Student: How does a binder cover a surface where greasy side chains lie among lysines, arginines and exposed backbone? The target is a bacterial PemK/MazF family toxin from a type II toxin-antitoxin system, and the binder is a nanobody.

Target: MRRIVRGEVWIVDLGYQGKIRPCVVISQEPEDIDRDLRTVAPFTTQPRRSRFEVPLDVPALSREKSVVDAQNLMTTTSSKFLRKVGRLSGVQLDEVCAAARAWLEL

Starting nanobody: QVQLQESGGGLVQPGGSLRLSCAASGFPFSDYIMSWVRQAPGEGREWVSYISDTGDSKYYARSVKGRFTIARDNVKNTLYLLMDSLKSDDTAVYYCARYDIEYYDGDGFKHWGQGTQVTVSS

This is the structural model for those sequences.
């Protein structure tokens, strides 16, 4: 099983027929008894200045394409993760998770 | 320079099989998601399959799932498409493509091969 760690940025297949996109892993790594699932927040192709969007500085992406949609949380299996492309700093991850918590009222 | 060169296309009968190859050079092949895309006469491009950088994860369009197998050899820098149970609807030019994350707002491809023709005779 591929190791997929919280705060990493991966290219993920979210089920949109040949469309794959970068996502931030926000869930913890499952143990053997848990389901093989990860929850991710995808980068958006159409940012709209929502308070649940998080602009980041990600070296693999231009600034205009480095906005995370923390409202659009998706959960999928490790087999959908195609390539690790980076990892957020602790501060960046905190910002994404804070937006997700705010969206979910947690 | 990124170079991708497809081969292995040809004329085949319905129900037949073909193996396409794509020789890659000019970049670190094992670091990239690779894809097959096809274009039938008078139609737009249709994504066929993706394969992860390691080859451990593979995805297929619904139209080819169960019939086609994508594979890669990261030692020989070669991408493959094994096509079984071919149908007339599979007639197209098949392209090898490298996924580039900066282009994720489109289809993700900037670098393509010249293509190889697959024709399934009626």
């Amino acid at each position: 099983m591929r190791r997929i760690v919280r705060g990493e940025v991966w290219i993920v297949d979210l089920g949109y027929q040949g469309k794959i996109r970068p996502c931030v892993v926000i869930s913890q790594e499952p143990e053997d008894i848990d389901r093989d699932l990860r929850t991710v927040a995808p980068f958006t192709t159409q940012p709209r200045r929502s308070r649940f969007e998080v602009p980041l500085d990600v070296p693999a992406l231009s600034r205009e394409k480095s906005v995370v949609d923390a409202q659009n949380l998706m959960t999928t299996t490790s087999s959908k993760f195609l390539r690790k492309v980076g990892r957020l700093s602790g501060v960046q991850l905190d910002e994404v998770c804070a937006a997700a918590r705010a969206w979910l009222e947690l | 320079q990124v170079q991708l060169q497809e081969s292995g296309g040809g004329l085949v009968q319905p129900g037949g099989s073909l193996r396409l190859s794509c020789a890659a050079s000019g970049f670190p092949f094992s670091d990239y998601i690779m894809s097959w895309v096809r274009q039938a006469p008078g139609e737009g491009r249709e994504w066929v399959s993706y394969i992860s950088d390691t080859g451990d994860s593979k995805y297929y369009a619904r139209s080819v799932k169960g019939r086609f197998t994508i594979a890669r050899d990261n030692v020989k820098n070669t991408l493959y498409l094994l096509m079984d149970s071919l149908k007339s609807d599979d007639t197209a030019v098949y392209y090898c493509a490298r996924y580039d994350i900066e282009y994720y707002d489109g289809d993700g491809f900037k670098h393509w091969g010249q293509g190889t023709q697959v024709t399934v005779s009626s």

Tutor: It has to bury hydrocarbon while finding partners for the polar groups it covers. Here all three CDR loops and some framework touch the toxin. Every structure and outcome is computed rather than measured, with each effect coming from a comparison of predicted interfaces. Numbering is sequential along each chain, with no antibody scheme. Each mutant is made from the parent sequence, the best nanobody so far.

Student: What does Asp105Thr do in CDR3?

Tutor: It scores far below the start. Asp105 lies against the target's Thr45 and forms a salt bridge with its Lys65. With threonine there is no reliable binding pose, which suggests that the charge pair helps anchor the loop.

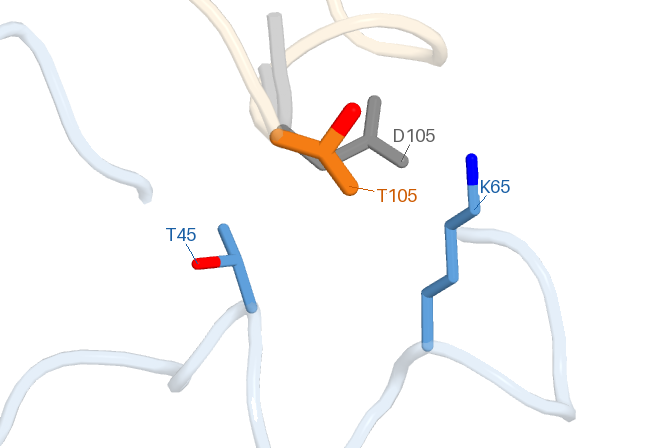
Asp105Thr beside target Thr45 and Lys65, with the old side chain gray, the new one orange and target residues blue. Only one of the repeated predictions is pictured each time, with dashes for its possible hydrogen bonds; the text follows the consensus of the predictions, so the two can differ.

Student: And Ile101Val, in the same loop?

Tutor: It scores about level with the parent sequence and is not kept. Valine, one carbon smaller, still reaches the target's hydrophobic Ile11, Pro22, Leu61 and Val85, although the binder's Tyr59 loses some contacts elsewhere.

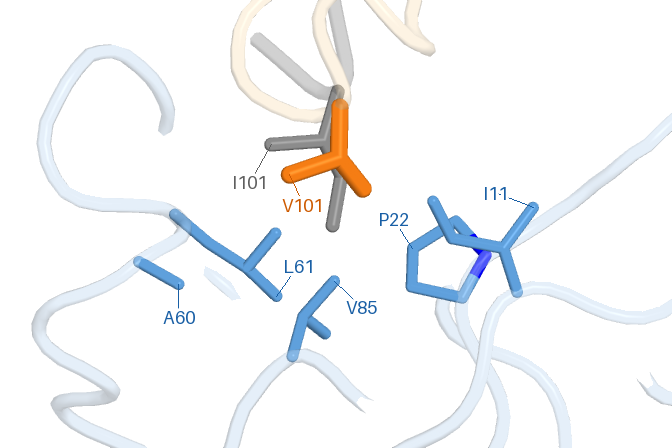
Ile101Val among target Ile11, Pro22, Leu61 and Val85.

Student: What if Tyr99Phe accompanies Ile101Val?

Tutor: That pair scores above the parent sequence, and both mutations carry forward. Phe99 gives up a hydrogen bond to the target's Ile20 backbone but stays against Ile11 and Ile20, while Val101 trades target Val85 for Ala60. Since valine alone is neutral, removing the hydroxyl seems to help in its company, perhaps because a less polar ring suits those isoleucines.

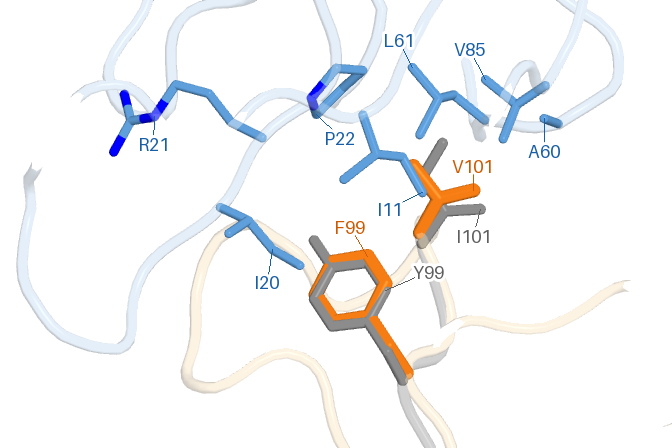
Tyr99Phe and Ile101Val with target Ile11, Ile20, Ala60 and Val85.

Student: How about Glu102Thr with Tyr104Thr?

Tutor: This mutant scores far below the parent sequence and cannot be placed with confidence. Glu102 normally hydrogen-bonds to target Ser62 and pairs with Lys65. Tyr104 covers target Arg21, Pro22, Phe43, Thr45 and Leu61, and bonds to the backbone of Thr44 and Lys65. Threonines probably lack the reach, though either mutation could be responsible.

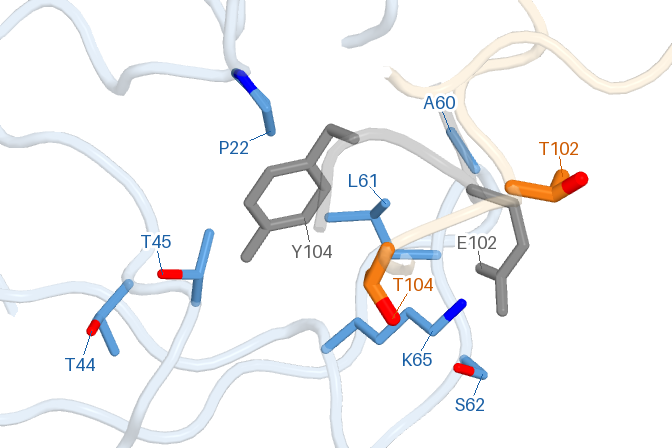
Glu102Thr and Tyr104Thr, overlaid on the parent pose, near target Pro22, Thr44, Ser62 and Lys65.

Student: What happens with Thr54Ile in CDR2?

Tutor: It scores above the parent sequence and takes its place. Threonine only grazes the target's Arg2, whereas isoleucine rests against it, and the binder's Asp56 gains a salt bridge to that arginine. Plausibly, isoleucine steadies arginine's hydrocarbon stem and so positions its charged tip.

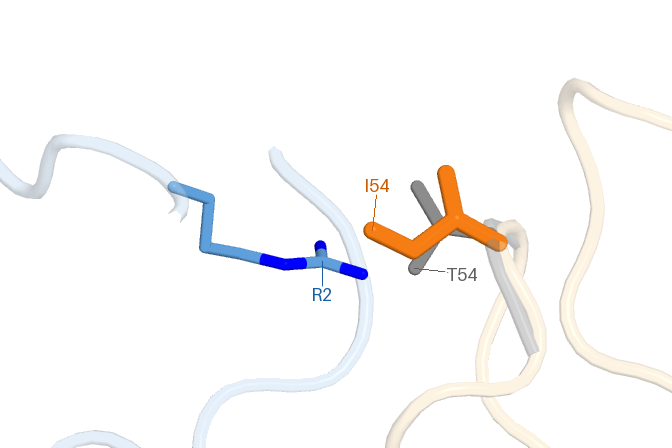
Thr54Ile next to target Arg2.

Student: And Asp56Trp with Tyr59Asn?

Tutor: Together they score below the parent sequence. Trp56 loses the bridge to target Arg2 and finds no stable partner. Asn59 hydrogen-bonds to target Asp13, but gives up tyrosine's packing against Lys80 and Leu82 and its bond to the Ser79 backbone. The new contacts apparently do not repay the combined losses.

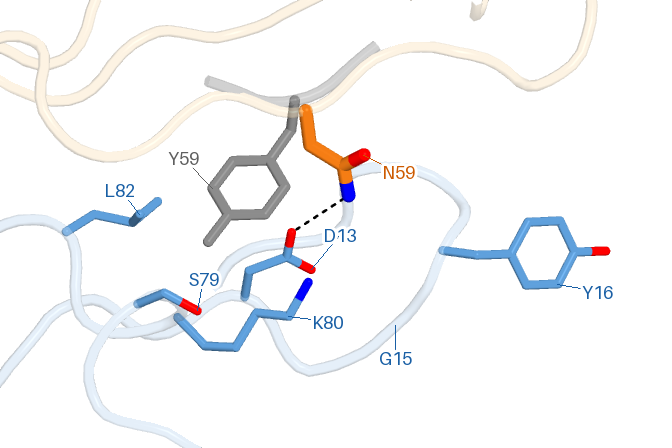
Tyr59Asn with target Asp13, Ser79, Lys80 and Leu82.

Student: What about Phe99Tyr with Glu102Leu in CDR3?

Tutor: The result is roughly a tie, so the parent sequence stays. Tyr99 regains its bond to the target's Ile20 backbone. Leu102 loses the bonds to target Ser62 and the salt bridge, yet still touches Leu61 and bonds to Lys65 through its own backbone. Glutamate's charge thus looks dispensable here, although the two mutations may offset each other.

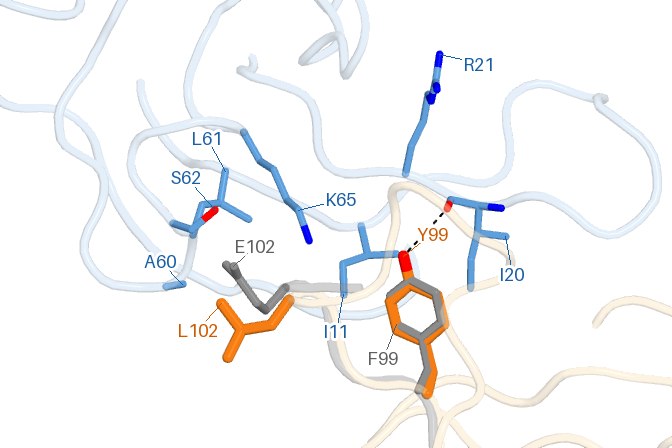
Phe99Tyr and Glu102Leu with target Ile20, Leu61, Ser62 and Lys65.

Student: How do Ser52Arg and Tyr103His fare?

Tutor: They score far below the parent sequence, with no dependable pose. Ser52, in CDR2, sits against target Leu82, while Tyr103, in CDR3, only brushes Lys65. A long cation might be crowded there or repelled by the target's nearby arginines, but the histidine cannot be ruled out.

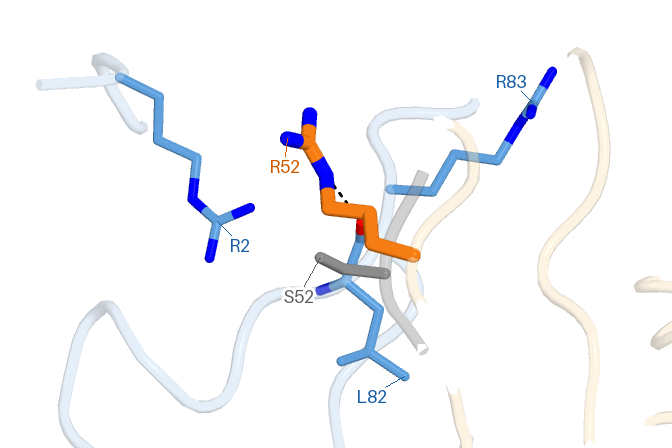
Ser52Arg near target Arg2, Leu82 and Arg83.

Student: And Glu102Thr with Asp105Glu?

Tutor: That mutant scores far below the parent sequence, and its placement is uncertain. Both original acids pair with target Lys65. Threonine removes one charge and glutamate pushes the other farther out, so either could upset the loop's fit.

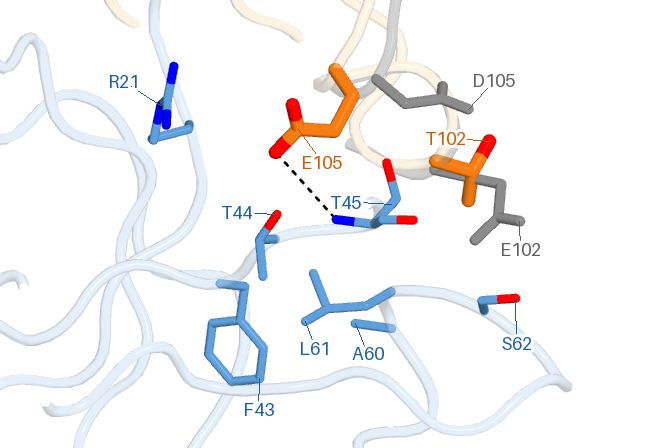
Glu102Thr and Asp105Glu near target Thr44, Thr45, Leu61 and Ser62.

Student: What comes of Phe99Arg with Glu102Leu?

Tutor: It scores far below the parent sequence, without a convincing pose. Leu102 is tolerated alongside Tyr99, so suspicion falls on arginine, which would put a charge where the ring meets the target's Ile11 and Ile20.

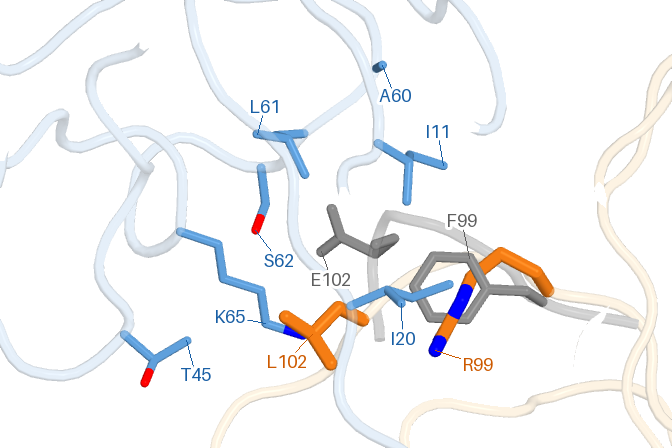
Phe99Arg and Glu102Leu, overlaid on the parent pose, with target Ile11, Ile20, Ser62 and Lys65.

Student: What does Asp53Gly do in CDR2?

Tutor: This single mutation scores far below the parent sequence and leaves the pose unresolved. Asp53 pairs with target Arg2, leans on Arg83 and makes a backbone-to-backbone hydrogen bond with Leu82. Glycine removes the charge and may loosen the backbone that makes this bond.

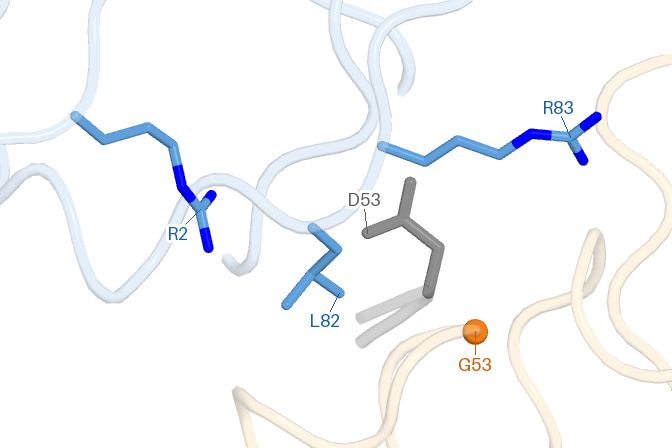
Asp53Gly with target Arg2, Leu82 and Arg83.

Student: And Asp53Gln with Val101Leu?

Tutor: The pair scores far below the parent sequence, and no trustworthy complex emerges. Glutamine cannot form the salt bridge with target Arg2, and leucine may fit poorly where valine meets target Ile11, Pro22, Ala60 and Leu61. Their effects cannot be separated.

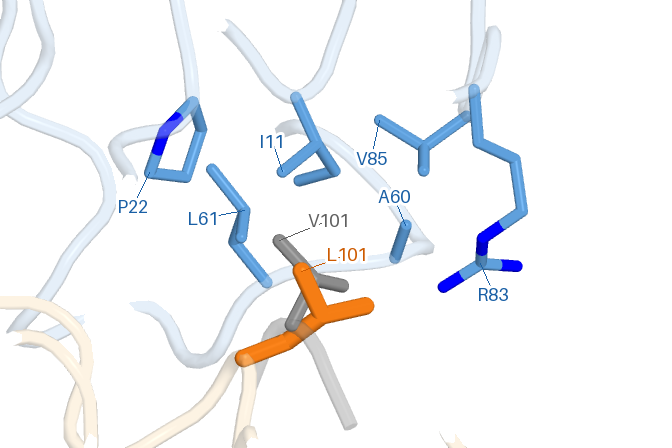
Val101Leu among target Ile11, Pro22, Ala60 and Leu61.

Student: How does Ile33Met in CDR1 compare?

Tutor: It scores far below the parent sequence, with no settled pose. Ile33 nestles among the target's Ile11, Ile20, Leu82 and Arg83. Methionine is also hydrophobic, but longer and more flexible, so the compact branched shape probably matters.

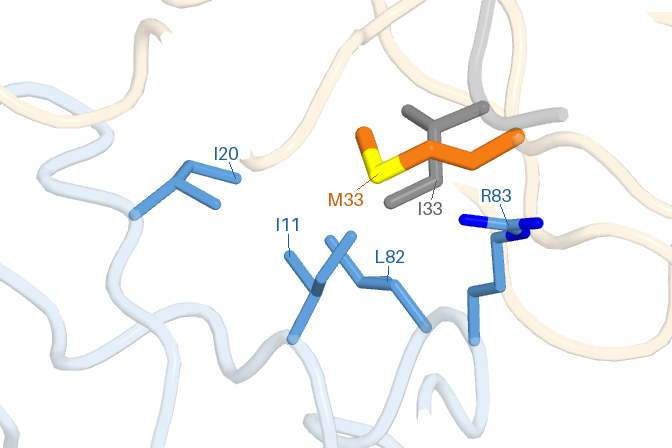
Ile33Met among target Ile11, Ile20, Leu82 and Arg83.

Student: What about Phe99Leu?

Tutor: Leucine scores far below the parent's phenylalanine, and the docking becomes uncertain. Both aromatic residues tried here lie against target Ile11 and Ile20, so this patch seems to need a broad, flat ring.

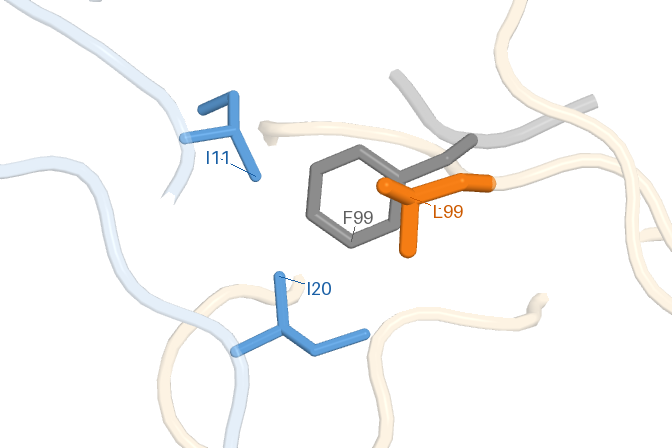
Phe99Leu beside target Ile11 and Ile20.

Student: And Val101Ile?

Tutor: The reversal scores below the parent sequence. Isoleucine touches target Val85 in place of Ala60, while the binder's Tyr32 loses target Arg83 and the binder's Arg62 loses target Gln17. The extra carbon may shift how the nanobody sits. These two residues tie in the starting design, so the preference appears to depend on context.

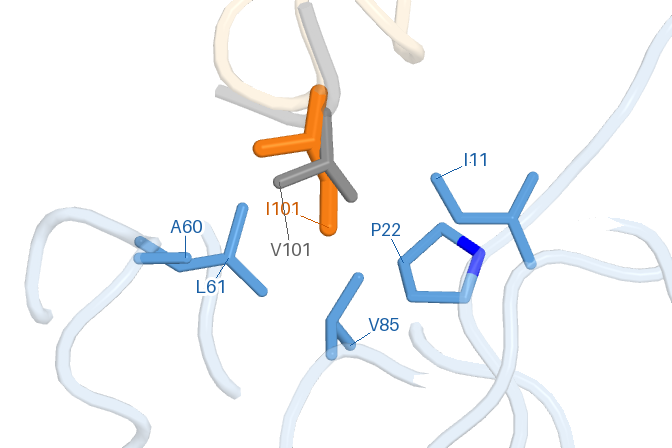
Val101Ile with target Ile11, Pro22, Ala60, Leu61 and Val85.

Student: What if Phe99Leu comes with Tyr104Leu?

Tutor: That mutant scores far below the parent sequence and lacks a reliable pose. It removes the ring on target Ile11 and Ile20 and the ring on Pro22 and Phe43. Phe99Leu alone causes a large drop, so this says little about Leu104.

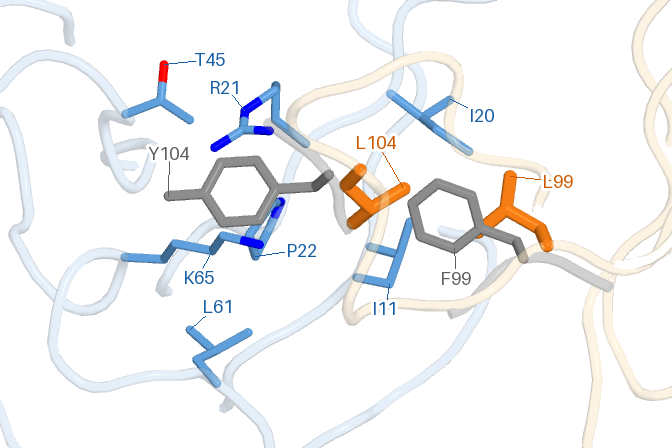
Phe99Leu and Tyr104Leu with target Ile11, Ile20, Pro22 and Thr45.

Student: How about Tyr59Gln with Tyr104Trp?

Tutor: This one scores above the parent sequence, and both mutations are kept. Gln59 leaves target Leu82 but retains Asp13 and the Ser79 backbone bond, and now hydrogen-bonds to Lys80. Trp104 spreads over target Arg21, Pro22, Phe43, Thr44 and Thr45, without tyrosine's bonds to the backbone. The binder's Ser57 also gains a bond to the target's Phe81 backbone. The flexible amide, the wider ring or both may explain the gain.

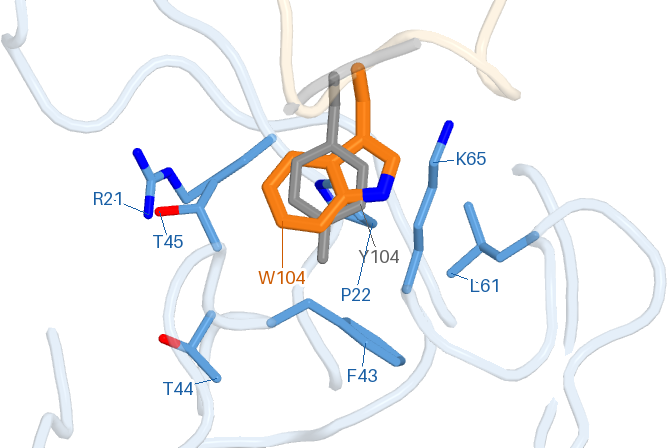
Tyr104Trp with target Arg21, Pro22, Phe43, Thr44 and Thr45.

Student: What do Ser52Ile and Asp105Lys do?

Tutor: They score far below the parent sequence. Ile52 touches target Leu82 as serine does, while Lys105 touches target Thr45 and loses the bridge to Lys65. The binder's Tyr50 also shifts away from target Gly18. Charge repulsion or added bulk could be the cause.

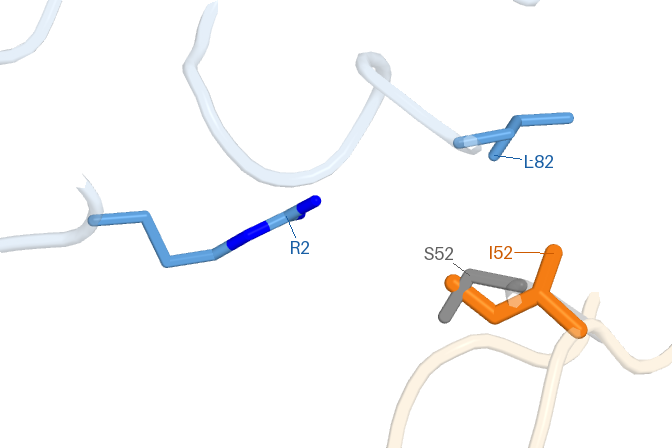
Ser52Ile near target Arg2 and Leu82.

Student: And Ser52Leu with Asp105Gln?

Tutor: These also score far below the parent sequence. Leu52 keeps target Leu82, and Gln105 meets Thr45 instead of Lys65. The binder's Ile33 loses target Ile11, Ile20 and Arg83. Glutamine is neutral, so repulsion cannot explain both mutants. The missing bridge or crowding at position 52 could.

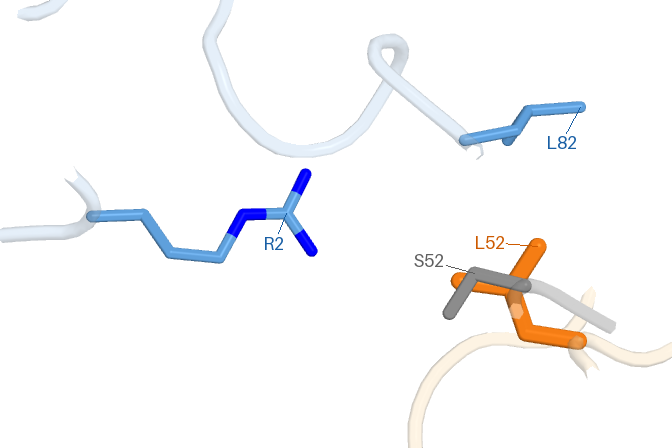
Ser52Leu near target Arg2 and Leu82.

Student: Which design comes out best overall?

Tutor: The one carrying Thr54Ile, Tyr59Gln, Tyr99Phe, Ile101Val and Tyr104Trp. It scores far above the start and its interface is predicted with confidence, though whether it really binds is unknown.

Final nanobody: QVQLQESGGGLVQPGGSLRLSCAASGFPFSDYIMSWVRQAPGEGREWVSYISDIGDSKQYARSVKGRFTIARDNVKNTLYLLMDSLKSDDTAVYYCARFDVEYWDGDGFKHWGQGTQVTVSS

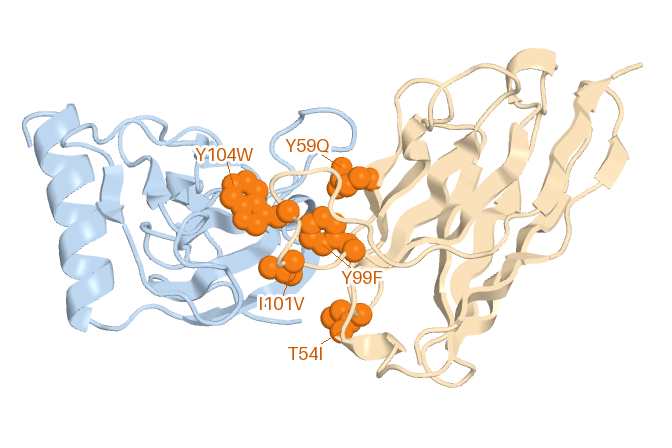
The final complex, with the target pale blue, the binder pale orange and side chains that differ from the start as orange spheres.

Student: So what does this target want from a binder?

Tutor: The predictions favor closely fitted hydrophobic side chains around the target's Ile11 and Ile20: isoleucine at binder position 33, an aromatic ring at 99 and a compact valine at 101. They favor aspartates at 53 and 56 facing target Arg2, with Ile54 alongside, and Asp105 facing target Lys65. Gln59 and Trp104 are favored as a pair, one offering hydrogen bonds and the other a broad ring.

They argue against methionine at 33, losing the ring at 99, and removing the acid at 53 or 105. Bulk at 52 and smaller residues at 104 also look risky, though that evidence comes only from paired mutations.